What is the target? It is a molybdopterin-binding protein from Chryseobacterium, and the sequence used here may be only one domain of it. Molybdopterin is the organic part of the molybdenum cofactor that certain enzymes need.

Is any of this measured? No: the structures and the binding outcomes below are all computed, and none is an experimental finding.

What is the target's sequence? MITTADLGKLPKHTLDSIQITNHLKEYKSTIKNIKGVLLKDVLSKISFKEKSPKVLSEYYIVFKAEDGYKVIFSWNEIFNTSVGDNVLVIPQVEGRLKDGFSTLSPTDFVTGRRYVKMLKTIELKKVE

What binder does the work start from? It is a nanobody, a single antibody domain that binds mainly through three loops, CDR1 to CDR3; its residues are simply counted along the chain, not by an antibody scheme: QVQLVESGGGLVQPGGSLRLSCAASGFTFDFLTVGWFRQDPGKEREFVAALSTVFGSTAYADSVKGRFTISRDNAKNTLYLQMNNPKPEDTAVYYCARSDVISFDYKSLDDYYWGQGTQVTVSS

The predicted pose of the binder on its target:
Amino acid sequence: MITTADLGKLPKHTLDSIQITNHLKEYKSTIKNIKGVLLKDVLSKISFKEKSPKVLSEYYIVFKAEDGYKVIFSWNEIFNTSVGDNVLVIPQVEGRLKDGFSTLSPTDFVTGRRYVKMLKTIELKKVE
Amino acid sequence: QVQLVESGGGLVQPGGSLRLSCAASGFTFDFLTVGWFRQDPGKEREFVAALSTVFGSTAYADSVKGRFTISRDNAKNTLYLQMNNPKPEDTAVYYCARSDVISFDYKSLDDYYWGQGTQVTVSS
């Protein structure tokens, strides 16, 4: 089980606030005083036996919530674009007393689509 | 083709010790969550121990805390379960489990690759 203390071993990243919007760009909520770690830094702790950039370009990362909601990022999106400088894993959800982890992708044009609450797993998969 | 092969099971006396091993092959990335589960005939598998390979954190079922230790040897690509002071209720088939997921709920069985199991019998 991954804990808040485990993530606390990684560099801290902060974001003053983010507006969460739905697929119609309608405002839903504001999350303030965000403190977490970059997904890039979490994945960098993994000992990859595969070193080929060509093979790694066939990989994607699946986020799965406790309720079955799923989103993806490609390997290159995280490690080879500016999106990866901004995707956060957040060890708590402010305001509602929910324990657990969430993910945010603040640079998305519609931020609600890849806002995953109550994160259950992060999985590395290859396209086949 | 991912393969997990458990070994080291057998008969052990209460208060003794036994070390289980799990060798893994056929994967591109190191496994992110590794663990041991056990099963009595006719029952569901139960969690014994887990290790986060990313952070080195360990978790144990309450029934084995202080007696069993999970560990790994990266050079040998091998996961271990050291079983000290085993009790008759520890008798079961022990399964090595490995997963490509970073898990926030290690008790979930859905995301693991499983070995064939090794029998441990604790007798007087």

Where does it sit on the target? In the modelled complex, CDR1 lies by the target's I46 and K49, where the binder's F27 and L32 pack and T28 pairs with K49 backbone to backbone. CDR2 sends F55 into a greasy patch formed by the target's I2, L7 and L10, beside D6, and S57 hydrogen-bonds to D6. CDR3 runs along the target strand K120 to L124. There V101 packs on T121 and E123, I102 on I2 and I122, and F104 on I2, F101, L119, K120 and I122, while the backbones of I102 and F104 bond to those of I122 and K120.

Would you expect F55R/S57N to loosen this binder's hold on the target?

Result: Yes, it is predicted to loosen it by a large margin, so the starting design remains the best design so far. Both mutations are in CDR2. F55 packs on the target's I2, D6, L7 and L10, and S57 hydrogen-bonds to D6. The model finds no reliable placement for R55 or N57. A charged arginine probably suits a greasy patch poorly, but the mutations come together, so the blame cannot be divided.

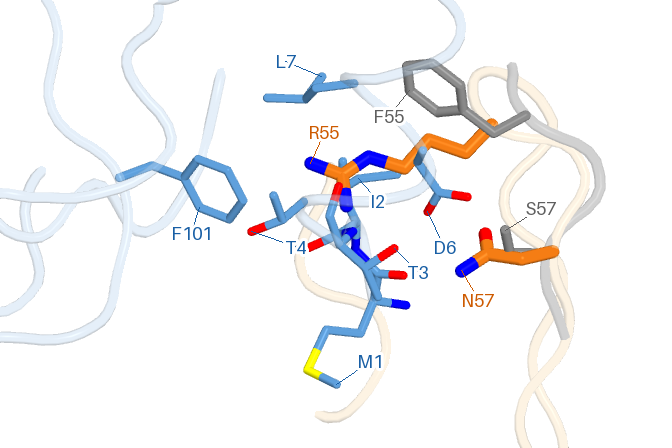
Close-up of F55R/S57N laid onto the earlier design's pose, with the old side chains gray, the new ones orange and target residues including I2, D6, L7 and F101 blue. Only one of the repeated predictions is pictured each time, with dashes for its possible hydrogen bonds; the text counts only contacts that most of the models share.

What is the net effect on binding when the best design so far is altered to give the S108H variant?

Result: A net loss in predicted binding, and the mutation is dropped. S108, in CDR3, makes only slight contact with the target's K120. H108 is not placed with confidence, so there is no new contact to read, and the old one is too small to explain the loss.

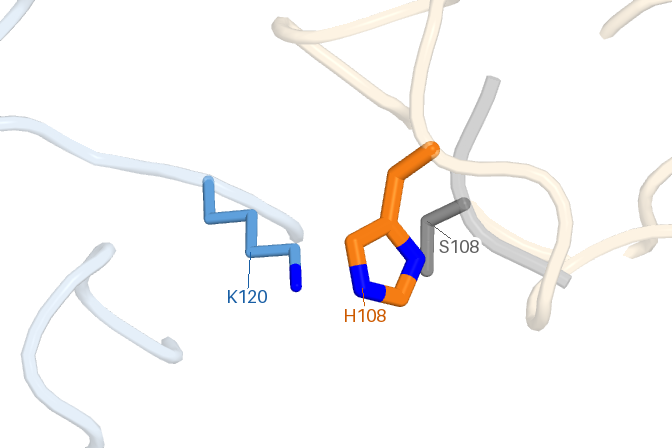
Close-up of S108H, with the target's K120.

How does D100G change affinity for the target?

Result: It probably raises it, and D100G is carried forward. D100, in CDR3, brushes the target's I122, E123 and L124; G100 keeps only a light touch on L124. Removing a negative charge from beside the target's E123 may ease repulsion. Elsewhere, the backbone of the binder's D30 now bonds to that of the target's S47.

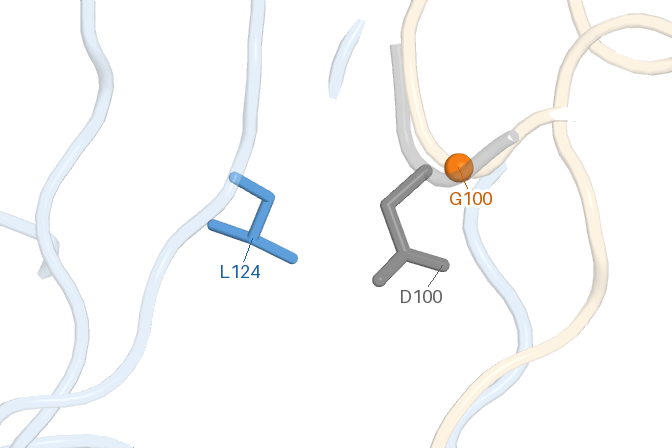
Close-up of D100G, with the target's L124.

Would you please tell me where the F104L variant stands relative to the best design so far in terms of binding the target?

Result: Far behind it, by prediction, so F104 stays. This CDR3 phenylalanine packs on the target's I2, F101, L119, K120 and I122, and its backbone bonds to those of I2 and K120. L104 has no dependable modelled position. Leucine is greasy too, but it lacks the aromatic ring, which may be what this pocket needs.

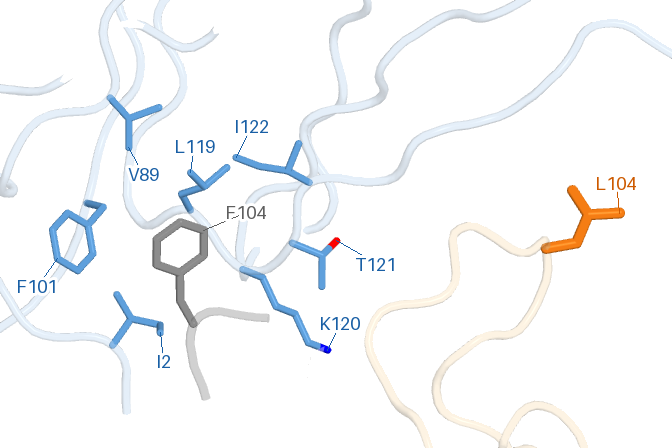
Close-up of F104L laid onto the earlier design's pose, with target residues including I2, F101, L119, K120 and I122.

Evaluate how T28K/F29L affects this binder compared with the best design so far.

Result: It probably underperforms, and neither mutation is kept. In CDR1, T28 shares a backbone bond with the target's K49, and F29 packs on I46, F48 and L124. K28 and L29 hold no lasting contact. F27, D30 and L32 also lose their contacts with K49, S47 and I46. F31 picks up I46, A59 picks up M1 and V101 gains a backbone bond to I122, but these do not make up the difference. Swapping an aromatic ring for a smaller side chain may contribute, though the pair cannot be separated.

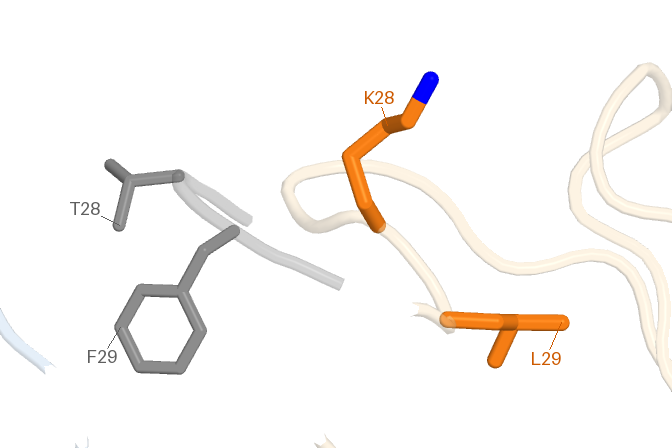
Close-up of T28K/F29L, with the old binder laid onto the new pose and no target residue close enough to be drawn.

What verdict would you give V101N for binding the target?

Result: Unfavourable; predicted binding goes down sharply, and V101 stays. This CDR3 valine packs on the target's T121 and E123. N101 cannot be placed with confidence. Asparagine is polar where valine is greasy, which may be the trouble.

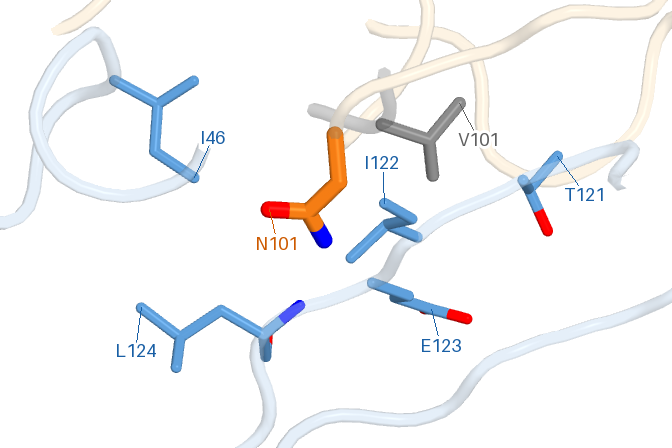
Close-up of V101N, with target residues including T121, I122 and E123.

Would you expect V101T to loosen this binder's hold on the target?

Result: Yes, it is predicted to loosen it greatly, and V101 stays again. The packing on the target's T121 and E123 is the same as before, and T101 has no trustworthy pose. Threonine is close to valine in size but carries a hydroxyl, so polarity, rather than size, is the likelier problem.

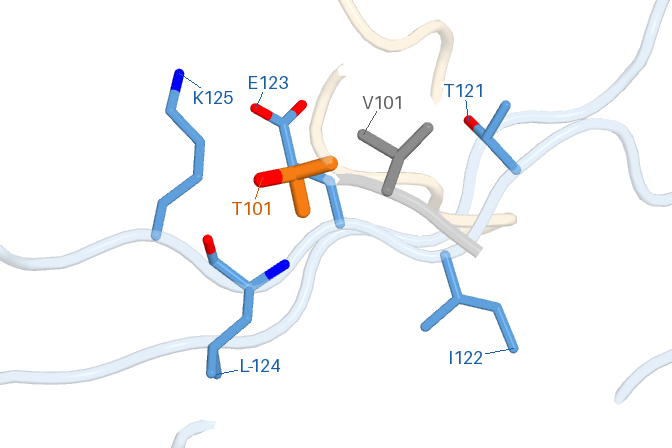
Close-up of V101T laid onto the earlier design's pose, with target residues including T121, I122 and E123.

What is the net effect on binding when the best design so far is altered to give the F104A variant?

Result: A large net loss in predicted binding, so F104 is retained. The phenylalanine's packing on the target's I2, F101, L119, K120 and I122 is at stake, and the model gives A104 no settled position. Alanine is probably too small to fill the space the ring occupies.

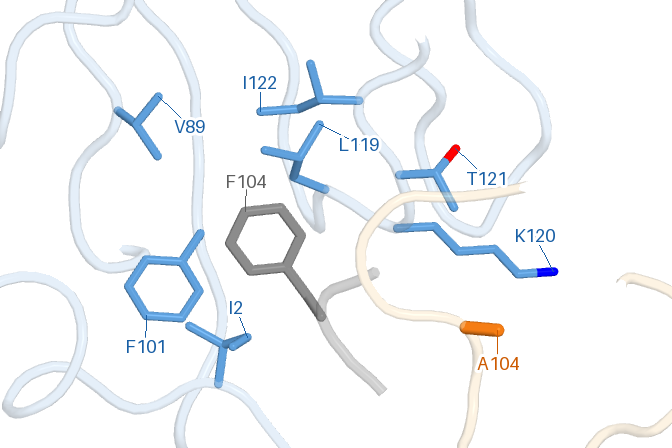
Close-up of F104A laid onto the earlier design's pose, with target residues including I2, F101, L119, K120 and I122.

How does V101A/D110E change affinity for the target?

Result: It probably raises it, and both mutations are carried forward. A101 still packs on the target's T121 and E123, as V101 does. D110, also in CDR3, has no lasting contact, whereas E110 forms salt bridges with K64 and K120. F27 loses its packing on K49. Glutamate's longer reach towards two positive lysines may help, but no variant tests either mutation alone.

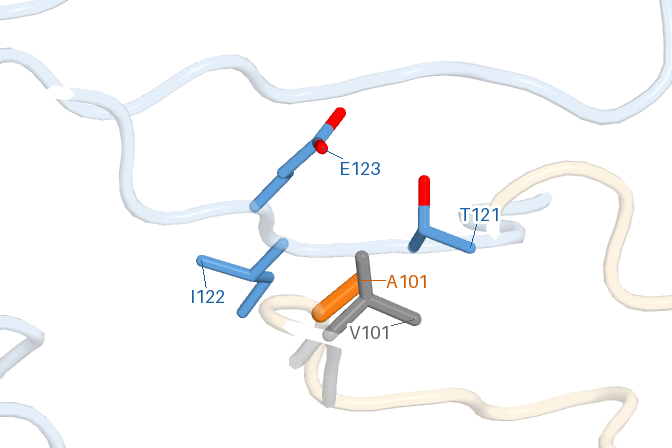
Close-up of V101A, with the target's T121, I122 and E123.

Would you please tell me where the A59M variant stands relative to the best design so far in terms of binding the target?

Result: Behind it, by prediction, and A59 stays. This CDR2 residue only grazes the target's M1, and the larger M59 does no more. S108 gains a hydrogen bond to K120, yet the design still falls back. The contacts do not say why.

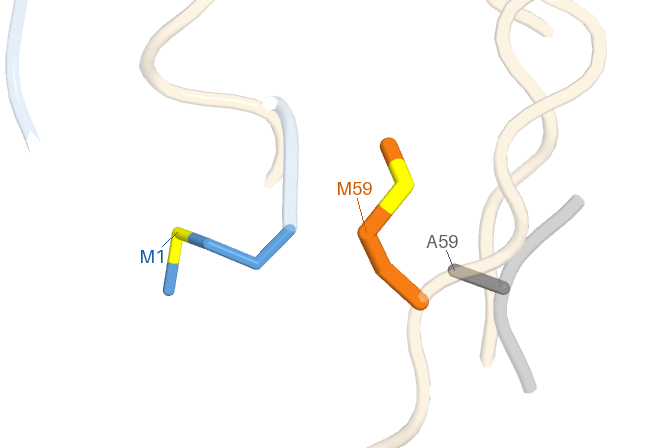
Close-up of A59M, with the target's M1.

Evaluate how S103K affects this binder compared with the best design so far.

Result: It probably outperforms it, and S103K is carried forward. Position 103, in CDR3, lightly touches the target's I2, K120 and T121 both before and after. The changes are around it: V54 now packs on V42, I102 on I122 instead of I2, and the backbone of F104 bonds to that of I2. In exchange, Y106 leaves M1 and E110 loses its salt bridge with K64. This mixed picture does not clearly explain the gain.

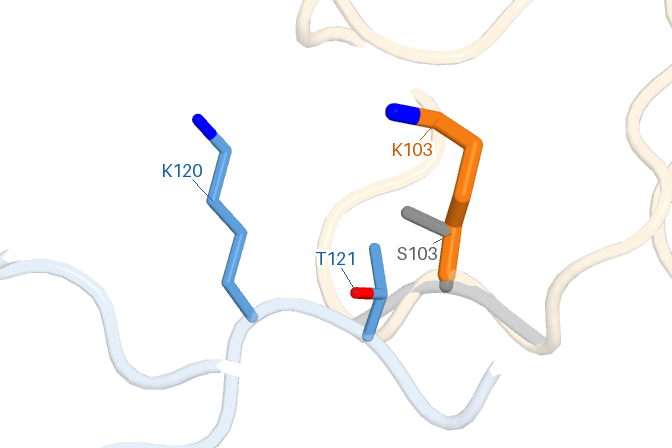
Close-up of S103K, with the target's K120 and T121.

What verdict would you give I102S for binding the target?

Result: Unfavourable; predicted binding drops a long way, and I102 stays. This CDR3 isoleucine packs on the target's I122 and shares a backbone bond with it. S102 has no pose the model trusts. A small polar side chain probably cannot replace greasy packing against another isoleucine.

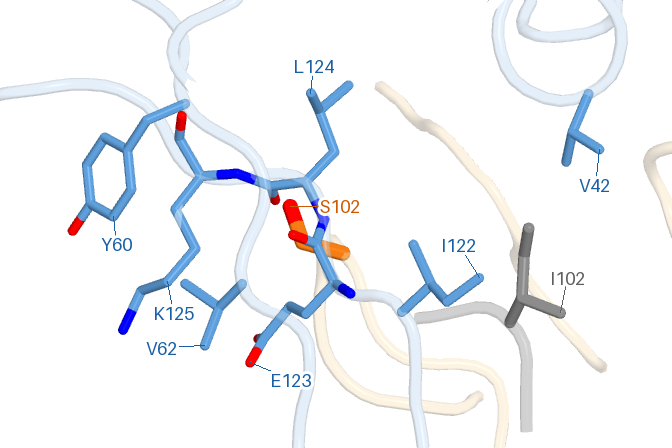
Close-up of I102S laid onto the earlier design's pose, with target residues including V42, I122 and E123.

Would you expect D30S to loosen this binder's hold on the target?

Result: No, the predicted hold is about the same, and D30 is kept. In CDR1, D30 packs on the target's S47 and bonds to it backbone to backbone. S30 does both, and its side chain adds a hydrogen bond to the backbone of S47. F27 also regains K49. The charge at this position seems to matter little.

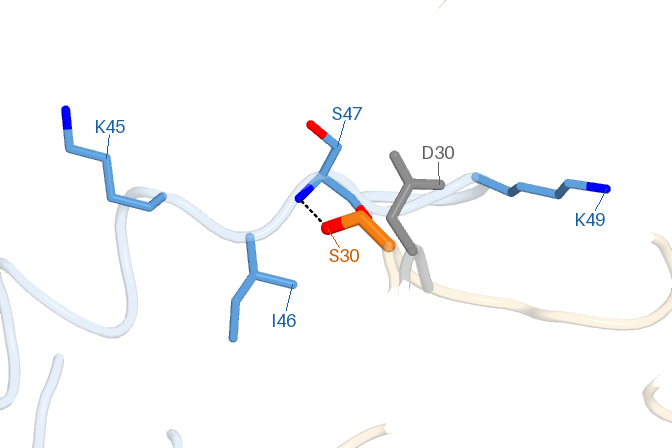
Close-up of D30S, with the target's K45, I46, S47 and K49.

What is the net effect on binding when the best design so far is altered to give the L32F variant?

Result: A net loss in predicted binding, so L32 stays. This CDR1 leucine packs on the target's I46; F32 does too, and adds L124, while F27 gains K49. But T28 loses its bonds to K49 and Y59, and F29 loses I46. The bulkier ring may disturb its neighbours more than its own contact repays.

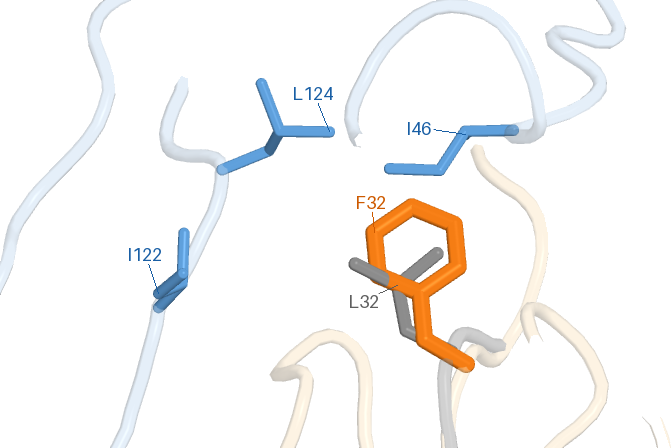
Close-up of L32F, with the target's I46, I122 and L124.

How does L32V/F104V change affinity for the target?

Result: It probably lowers it by a wide margin, and neither mutation is kept. V32 still packs on the target's I46. V104 keeps its backbone bonds to I2 and K120 and its packing on F101, L119 and K120, but loses the packing on I2, T121 and I122. F29 also leaves I46 and L124, and V54 leaves V42, while Y106 gains M1. Valine is smaller than phenylalanine and probably fills less of the pocket, though L32V may share the blame.

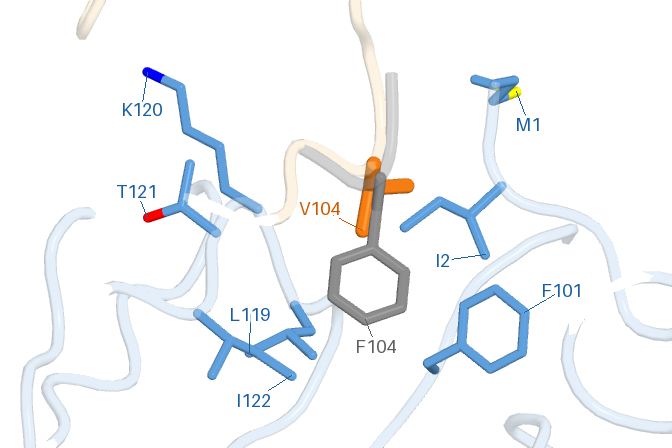
Close-up of F104V, with target residues including I2, F101, K120, T121 and I122.

Would you please tell me where the S57Y/F104I variant stands relative to the best design so far in terms of binding the target?

Result: Far behind it, by prediction, and both original residues stay. S57 hydrogen-bonds to the target's D6, and F104 fills its pocket around I2, F101 and I122. Neither Y57 nor I104 is placed reliably. Isoleucine has no aromatic ring, which may matter, but the two mutations cannot be told apart here.

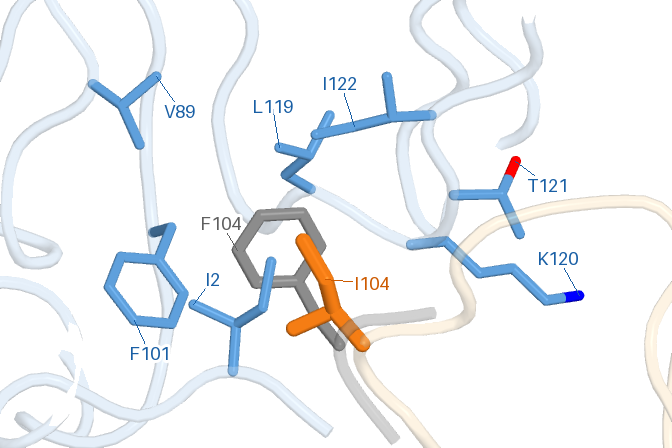
Close-up of F104I, with target residues including I2, F101, L119, K120 and I122.

Which design finishes as the best? It is the starting nanobody with D100G, V101A, S103K and D110E, and it is predicted to bind far better than the start. In its modelled complex, E110 forms a salt bridge with the target's K120, and the neighbouring D111 forms one with K64. Its sequence is: QVQLVESGGGLVQPGGSLRLSCAASGFTFDFLTVGWFRQDPGKEREFVAALSTVFGSTAYADSVKGRFTISRDNAKNTLYLQMNNPKPEDTAVYYCARSGAIKFDYKSLEDYYWGQGTQVTVSS

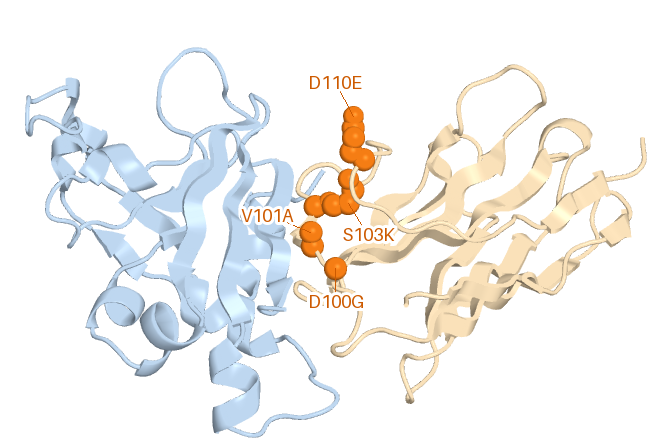
The whole final complex, with the target pale blue, the binder pale orange and the side chains that differ from the start shown as orange spheres.

What does this target want from a binder? The predictions favor a phenylalanine at binder position 104, set among the target's I2, F101, L119, K120 and I122. Leucine and alanine each fail there alone, and valine and isoleucine fail in pairs. Beside it, position 102 favors a greasy side chain against I122, and serine is a poor substitute. Position 101 favors a small, greasy residue: asparagine and threonine both fail, while alanine is accepted alongside D110E.

At the edges of CDR3, the predictions favor no negative charge at position 100, near the target's E123, and a lysine at 103, for reasons the contacts leave open. An acid at 110 looks useful near the target's lysines, though it was tried only together with V101A. Histidine at 108 is best avoided.

In CDR2, keeping F55 on the greasy patch and S57 on D6 looks wise, although both were changed only in pairs. Methionine at 59 adds bulk without adding contact. In CDR1, leucine at 32 is favored over phenylalanine, and probably over valine; T28 and F29 are safer left alone, with the same doubt about pairs; and position 30 accepts aspartate or serine equally.